Student: The target is an Actinomycetota protein containing a thioester reductase domain, and the binder is a nanobody, numbered sequentially.

Target: MIAEALAGKRVAVTGATGFLGTALVERLLRSVPDCELVLLVRPGRRASAADRARREIFRNDCFDRLRSEVGDRFDAEVERRVRVVAGDVAVDGLGLGDEDRPLFASADVVVHSGGRELRLARRHRSRGQSPRSGAGGRPAS

Starting binder: QVQLQESGGGLVQPGGSLRLSCAASGSISSFFSLGWYRQPPGKQREWVATIISNGRTNYADSVKGRFAISRDNAKNTVYLQMNDLKPEDTAVYYCNAQRAFGASWGQGTQVTVSS

Folding the sequences together gives this model.
């Protein structure tokens, strides 16, 4: 059911480096065809958000299953379906840079992962794809 | 690393049209998203349009209905068709290609809309 609802959707995930967030990312990539993930990752003092995501998310042993299923296509699938954005849920505007803000704002669903909880927020998108239709907006609460 | 090269900028009168092209040195089908950004004189760079791997497009409110992003995977080229141009569209336009862990940017092409 959730896999069918999210197929082909863009899912933004906060808390992606946490225990549940990392497991969610693996499950979505493995089980939800053609979904796209925008991962909000807080950069470290000397590490970029991208470096943290590589180390703390994609090198996690929970990805061993996905790696075995897709083999040498794993890196290509991640590069195509994932975008890591630097930000912080505690900062106004999530601290997103100008190049990343539209990606997060355009998510169909936002999943907040923290502690033992996952919270979903559905975002209603503008109708149609015509140039005159409104598209995008604020992430859902 | 994929290299991006924009072309098609120039001087145009208000109400006119331009088509920008962004040629990539490698496959554009492998990126998470492709897009156009612009930097108006004296202002910060701002997002214009994005096209993602499944073909969905998104636009900044200021350009909706006037601009159209598209791509040709066989030619490894991203396009921005700009119609009904206004003086506030004057900017350097940058092509952008994003992957999970990084992004590539072009050098930019100047678009000037002036009466």

Where is the site?

Tutor: It spans target strands carrying Arg10, Glu36 and Val82 to Val84, helices bearing Arg54, Phe58, Glu79 and Leu103, and a loop with Glu99. All structures and binding effects here are predictions, not measurements.

Student: In each round, the changed residues are the binder's and their contacts the target's. The parent is the best design so far. First, in CDR3: Ala100 to Trp and Phe101 to Tyr. Ala100 pairs with the Val82 and Val84 backbone; Phe101 nestles among Ala50, Ala53, Arg54 and Phe58. Is predicted binding tighter or looser?

Tutor: Much looser in the model. The pose shifts, and Trp100 takes over most of Phe101's contacts. The two rings probably compete for one pocket.

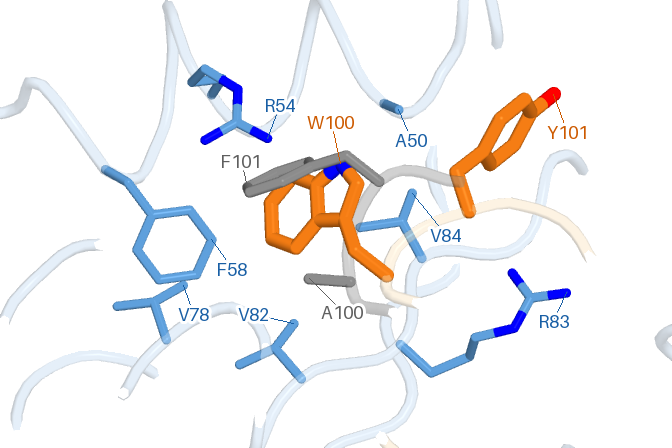
Ala100 to Trp and Phe101 to Tyr by target Arg54 and Phe58, with old side chains gray, new ones orange and target residues blue. In every panel, a dashed line is a polar contact in that particular model; only those that persist from model to model count as bonds in the text.

Student: Ser30 to Asp, Phe32 to Arg and Gln98 to Glu? In CDR1, Ser30 grazes Glu79, and Phe32 lies against Val38 and Arg80 to Arg83. Gln98, in CDR3, touches Arg83 and Glu99. Is modelled binding stronger or weaker?

Tutor: Far weaker in the prediction, with no reliable placement. Each new charge could meet a like charge on the target.

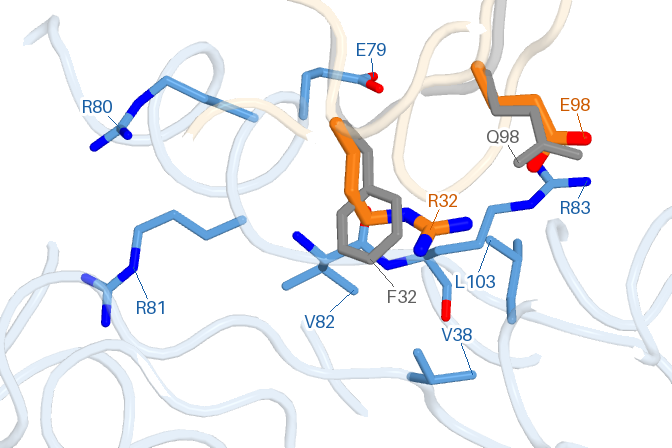
Phe32 to Arg and Gln98 to Glu, overlaid on the parent's pose near target Arg80 and Arg83.

Student: Is it predicted to bind better with Phe32 to Tyr, in that same patch, and Arg56 to Tyr, where CDR2 makes a salt bridge to Asp108?

Tutor: No, it is predicted to be much worse, and no convincing complex forms. The added hydroxyl or the missing charge could be responsible.

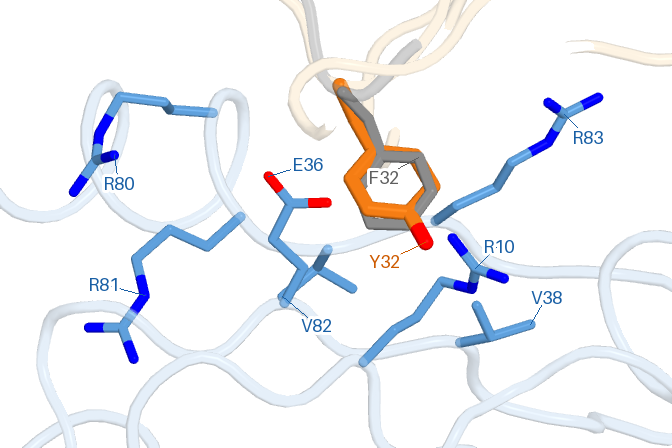
Phe32 to Tyr near target Arg10, Glu36 and Val38.

Student: Do Ser30 to Arg, Phe32 to Tyr and Arg99 to Ser strengthen the predicted hold? The first two border Arg80; Arg99, in CDR3, rests on Glu79.

Tutor: No, modelled binding weakens. Arg30 hydrogen-bonds to Arg80 through its backbone, Tyr32 to Arg10 and Ser99 to Glu79, so the contacts hardly explain the loss.

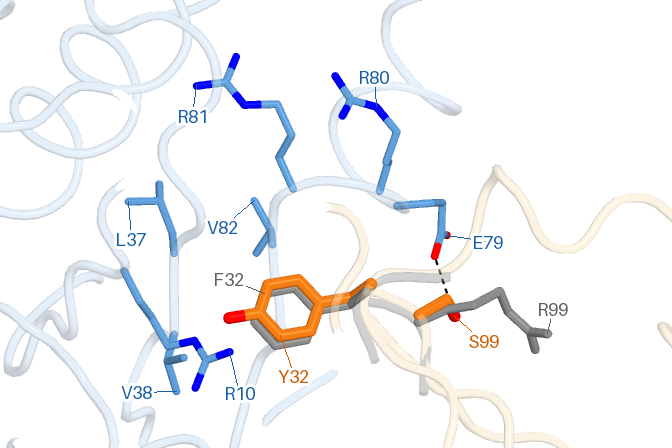
Phe32 to Tyr and Arg99 to Ser near target Arg10 and Glu79.

Student: Ile52, in CDR2, touches Arg10; Gln98 touches Arg83 and bonds to Glu99's backbone. Following Ile52 to Phe and Gln98 to His, how does it compare?

Tutor: It is predicted to bind better and becomes the parent. Both rings reach target Leu103 while staying against their arginines. Flat rings plausibly suit this mix of greasy and cationic surface.

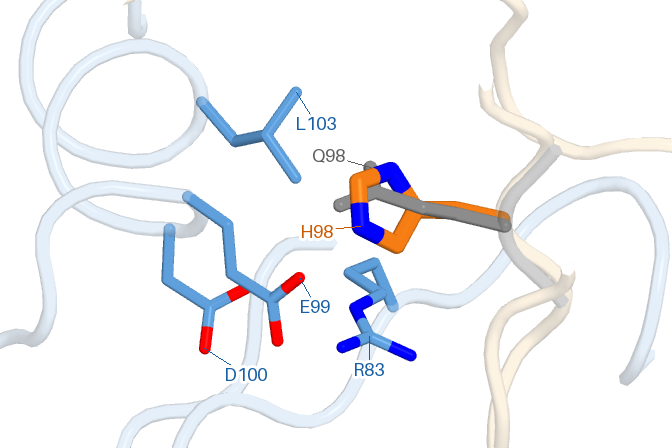
Gln98 to His near target Arg83, Glu99 and Leu103.

Student: Would Phe32 to Gln, Ser53 to Ile and Arg56 to His be an upgrade? Phe32 covers Arg80 to Arg83, Ser53 hydrogen-bonds to Glu36, and Arg56 pairs with Asp108.

Tutor: No, a predicted downgrade. The pose moves, Gln32 covers less, Ile53 cannot keep the hydrogen bond, and His56 finds no lasting partner. Any of these could contribute.

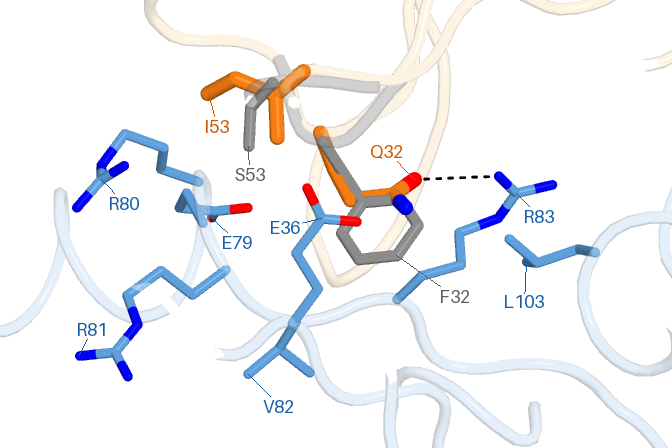
Phe32 to Gln and Ser53 to Ile near target Glu36, Arg80 and Arg83.

Student: Is computed binding tighter or looser with Ser33 to Glu and Gly102 to Ser? Ser33 brushes Leu103, and Gly102's backbone bonds to Arg83.

Tutor: Far looser, as modelled. Glu33 gains nothing, and both Ser102 and Arg99 lose their backbone bonds to target Arg83. The loop may depend on glycine's flexibility.

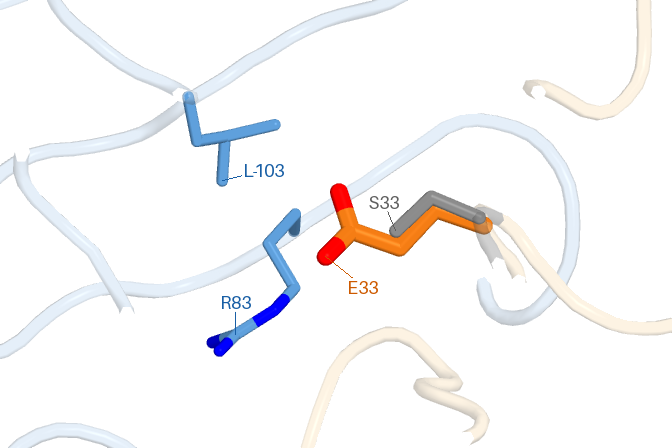
Ser33 to Glu near target Arg83 and Leu103.

Student: Next come Phe32 to Lys, Thr50 to Val and Ala100 to Val. Phe32 lies on Arg80 to Arg83, Thr50 skims Leu103, and Ala100 pairs with Val84. Is the expected binding stronger or weaker?

Tutor: Predicted to be much weaker, without a credible pose. Lysine among arginines and a branched side chain at snug position 100 are both suspects.

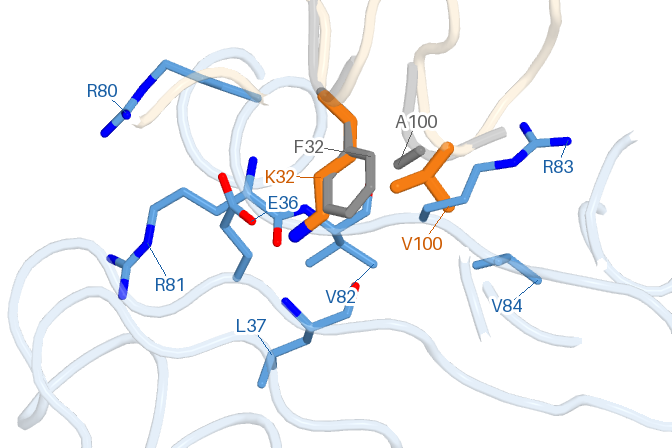
Phe32 to Lys and Ala100 to Val, superimposed on the parent's pose near target Arg83 and Val84.

Student: Is it expected to bind better with Asn58 to Ser, His98 to Leu and Phe101 to Tyr? Asn58 grazes Arg10, His98 touches Arg83 and Leu103, and Phe101 fills its pocket.

Tutor: No, about the same in the model, so the parent stays. Ser58 loses contact, Leu98 keeps Arg83, and Tyr101 stays against Ala50 and Arg54. Tyrosine seems tolerable here beside Ala100.

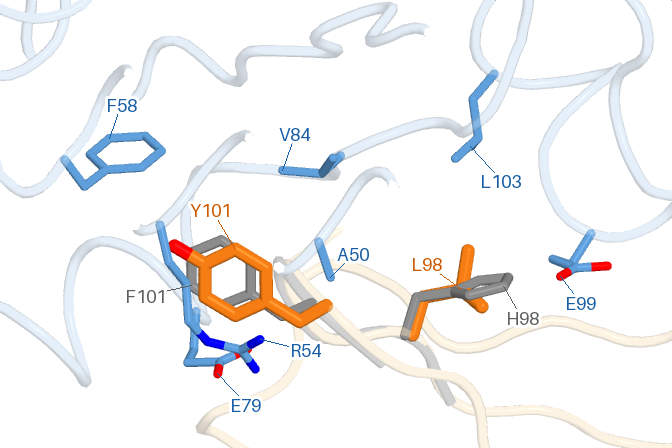
Phe101 to Tyr and His98 to Leu near target Arg54, Phe58 and Glu99.

Student: Do Ser29 to Glu and Ala100 to Trp strengthen modelled binding? Ser29 brushes Arg80; Ala100 sits against Val78, Glu79 and Val82.

Tutor: No, predicted binding falls sharply, and the placement is uncertain. Tryptophan may again crowd its neighbour, though it is not the only change.

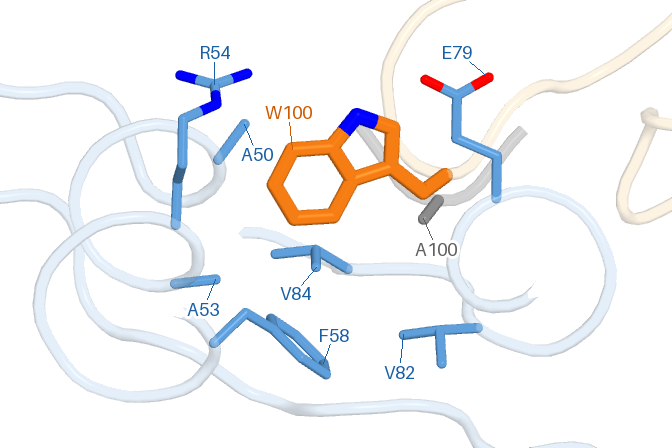
Ala100 to Trp near target Phe58, Val82 and Val84.

Student: How does it compare following Phe31 to Gln, Phe52 to Pro and Ser53 to Gln? Phe31 skims Glu79, Phe52 covers Arg10 and Leu103, and Ser53 bonds to Glu36.

Tutor: It is expected to bind far worse. Those contacts disappear, the pose shifts, and binder Phe32 leaves Val82. Proline probably distorts CDR2 besides removing the aromatic ring.

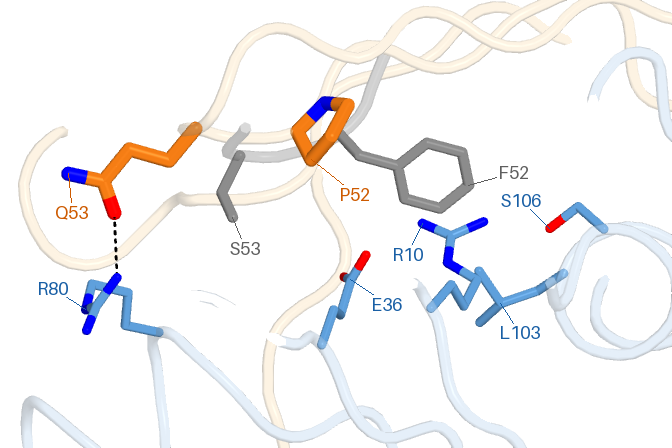
Phe52 to Pro and Ser53 to Gln near target Arg10, Glu36 and Arg80.

Student: Would Arg99 to His and Ala100 to Trp be an upgrade? Both touch Glu79, and their backbones bond to Arg83 and Val84 respectively.

Tutor: No, a large predicted downgrade, with no dependable pose. Added bulk likely obstructs the close approach that backbone pairing needs.

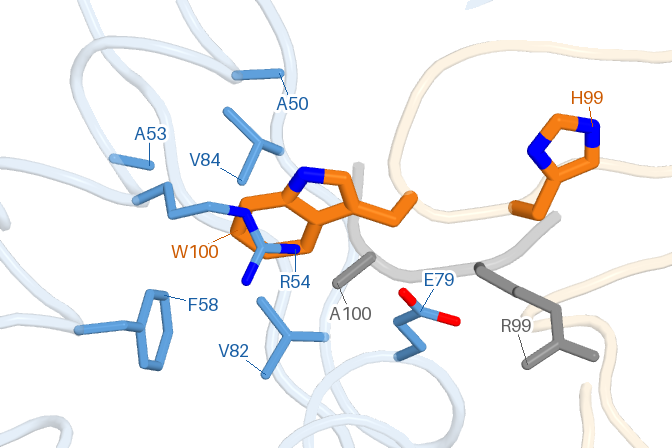
Ala100 to Trp and Arg99 to His near target Glu79 and Val84.

Student: Is predicted binding tighter or looser with Ser30 to Gly, Asn54 to Ser and Arg99 to Gly? Ser30 grazes Arg80, Asn54's backbone bonds to Glu36, and Arg99 rests on Glu79.

Tutor: Tighter by prediction, making this the parent. The new residues make only faint contact, but binder Phe32 gains a backbone bond to Glu79, and Ser33 bonds to Arg83. Smaller residues may let the loops settle, although other hydrogen bonds vanish.

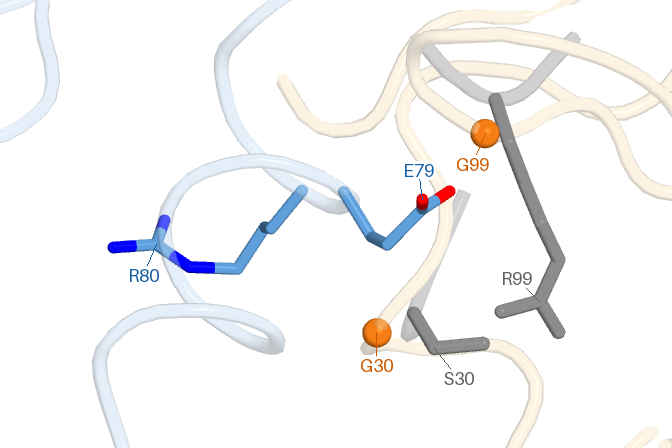
Arg99 to Gly and Ser30 to Gly near target Glu79 and Arg80.

Student: Is modelled binding stronger or weaker with Ser33 to Gly, Ala100 to Trp and Phe101 to Met? Ser33 holds Arg83, Ala100 pairs with Val84, and Phe101 lies against Phe58.

Tutor: Far weaker, as computed, with no trustworthy pose. A flexible neighbour apparently does not rescue Trp100 in this combination.

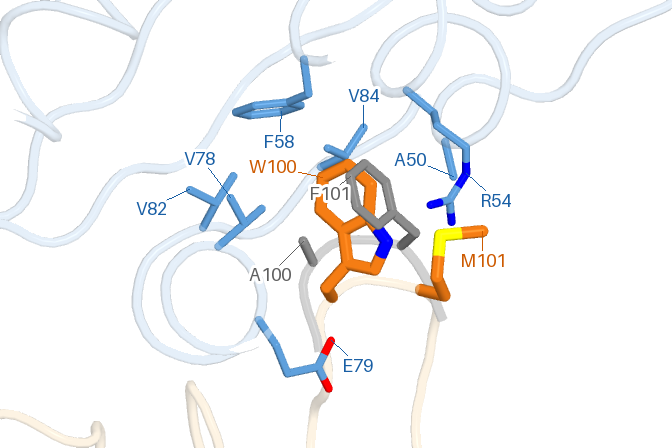
Ala100 to Trp and Phe101 to Met near target Arg54, Phe58 and Val84.

Student: Is it predicted to bind better with Gly30 to Tyr and Ser54 to Thr? They just brush Arg80 and Glu36, respectively.

Tutor: No, predicted binding is similar, and the parent stays. Thr54 hydrogen-bonds to Glu36, while Tyr30 remains peripheral. Both positions probably have room to spare.

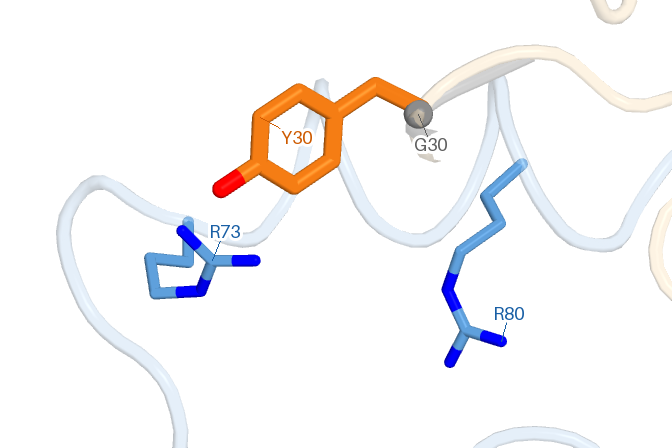
Gly30 to Tyr near target Arg73 and Arg80.

Student: Do Ser33 to Ala, Arg56 to Ser and Ala103 to Ser strengthen the computed hold? Ser33 bonds to Arg83, Arg56 pairs with Asp108 but crowds Arg10, and Ala103 has no stable partner.

Tutor: Yes, modelled binding strengthens, and this becomes the parent. The pose shifts, Ala33 gives up Arg83, Ser56 hydrogen-bonds to Arg10, and Ser103 to Glu99. Relieving repulsion may outweigh losing the salt bridge, though no change is isolated.

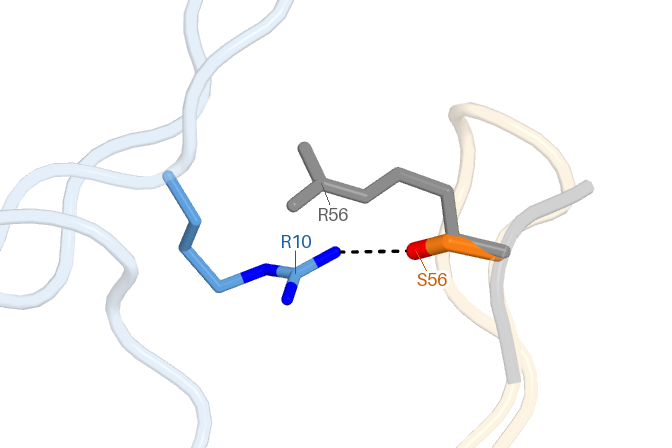
Arg56 to Ser beside target Arg10, with the old binder overlaid on the new pose.

Student: How does it compare following Phe52 to Leu, His98 to Gln and Gly99 to Arg? Phe52 and His98 flank Leu103, and Gly99's backbone bonds to Arg83.

Tutor: It is predicted to bind much worse. Positions 52 and 98 both leave Leu103, and CDR1 loses backbone bonds to Glu79 and Arg80. Arg99 may be pushing that loop away.

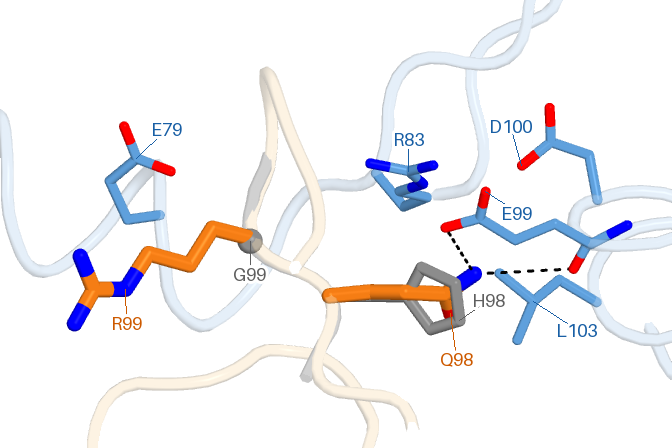
His98 to Gln and Gly99 to Arg near target Glu79, Arg83 and Leu103.

Student: Would Phe52 to Glu and Phe101 to Tyr be an upgrade? Phe52 covers Arg10, Leu103 and Ser106; Phe101 sits among Ala50, Phe58 and Val84.

Tutor: No, a steep predicted downgrade. Glu52 forms a salt bridge with Arg10 and Tyr101 bonds to Asp75, but the pose shifts and Tyr101 leaves Ala50 and Val84. The polar gains apparently cannot repay the disturbed packing.

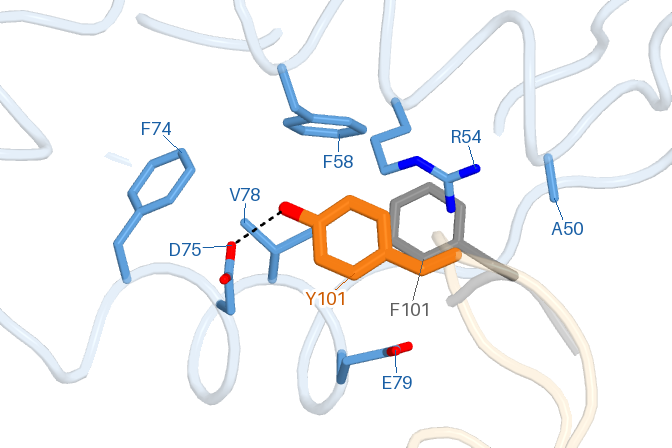
Phe101 to Tyr near target Arg54, Phe58 and Asp75.

Student: Which design is best overall?

Tutor: The one carrying Gly30, Ala33, Phe52, Ser54, Ser56, His98, Gly99 and Ser103. Its modelled interface is confident, and its predicted binding far exceeds the starting binder's.

Final binder: QVQLQESGGGLVQPGGSLRLSCAASGSISGFFALGWYRQPPGKQREWVATIFSSGSTNYADSVKGRFAISRDNAKNTVYLQMNDLKPEDTAVYYCNAHGAFGSSWGQGTQVTVSS

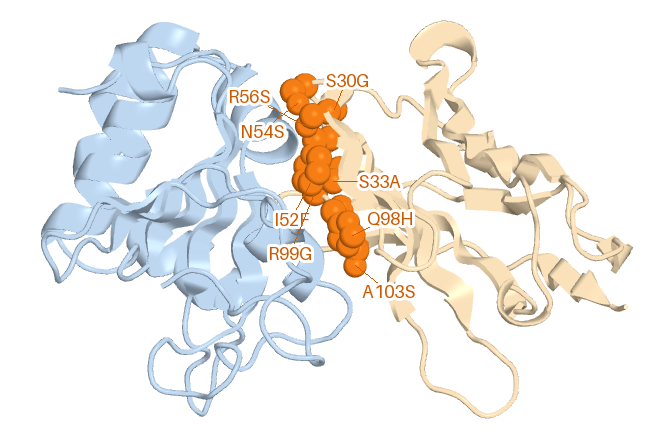
The whole final complex, target pale blue and binder pale orange, with changed side chains as orange spheres.

Student: So what does this target want?

Tutor: The predictions favor three binder phenylalanines: Phe32 against target Arg80 to Arg83, Phe52 over Arg10 and Leu103, and Phe101 in the pocket by Phe58. They favor a compact CDR3, with Gly99, Ala100 and Gly102 offering backbone bonds, beside His98 on Arg83 and Leu103. Serines at 53, 56 and 103 suit target Glu36, Arg10 and Glu99, while positions 30 and 54 look forgiving.

Changes always come in groups, so individual credit is uncertain. Still, the predictions argue against enlarging Ala100, replacing Phe32, or trading the ring at 52 for a salt bridge.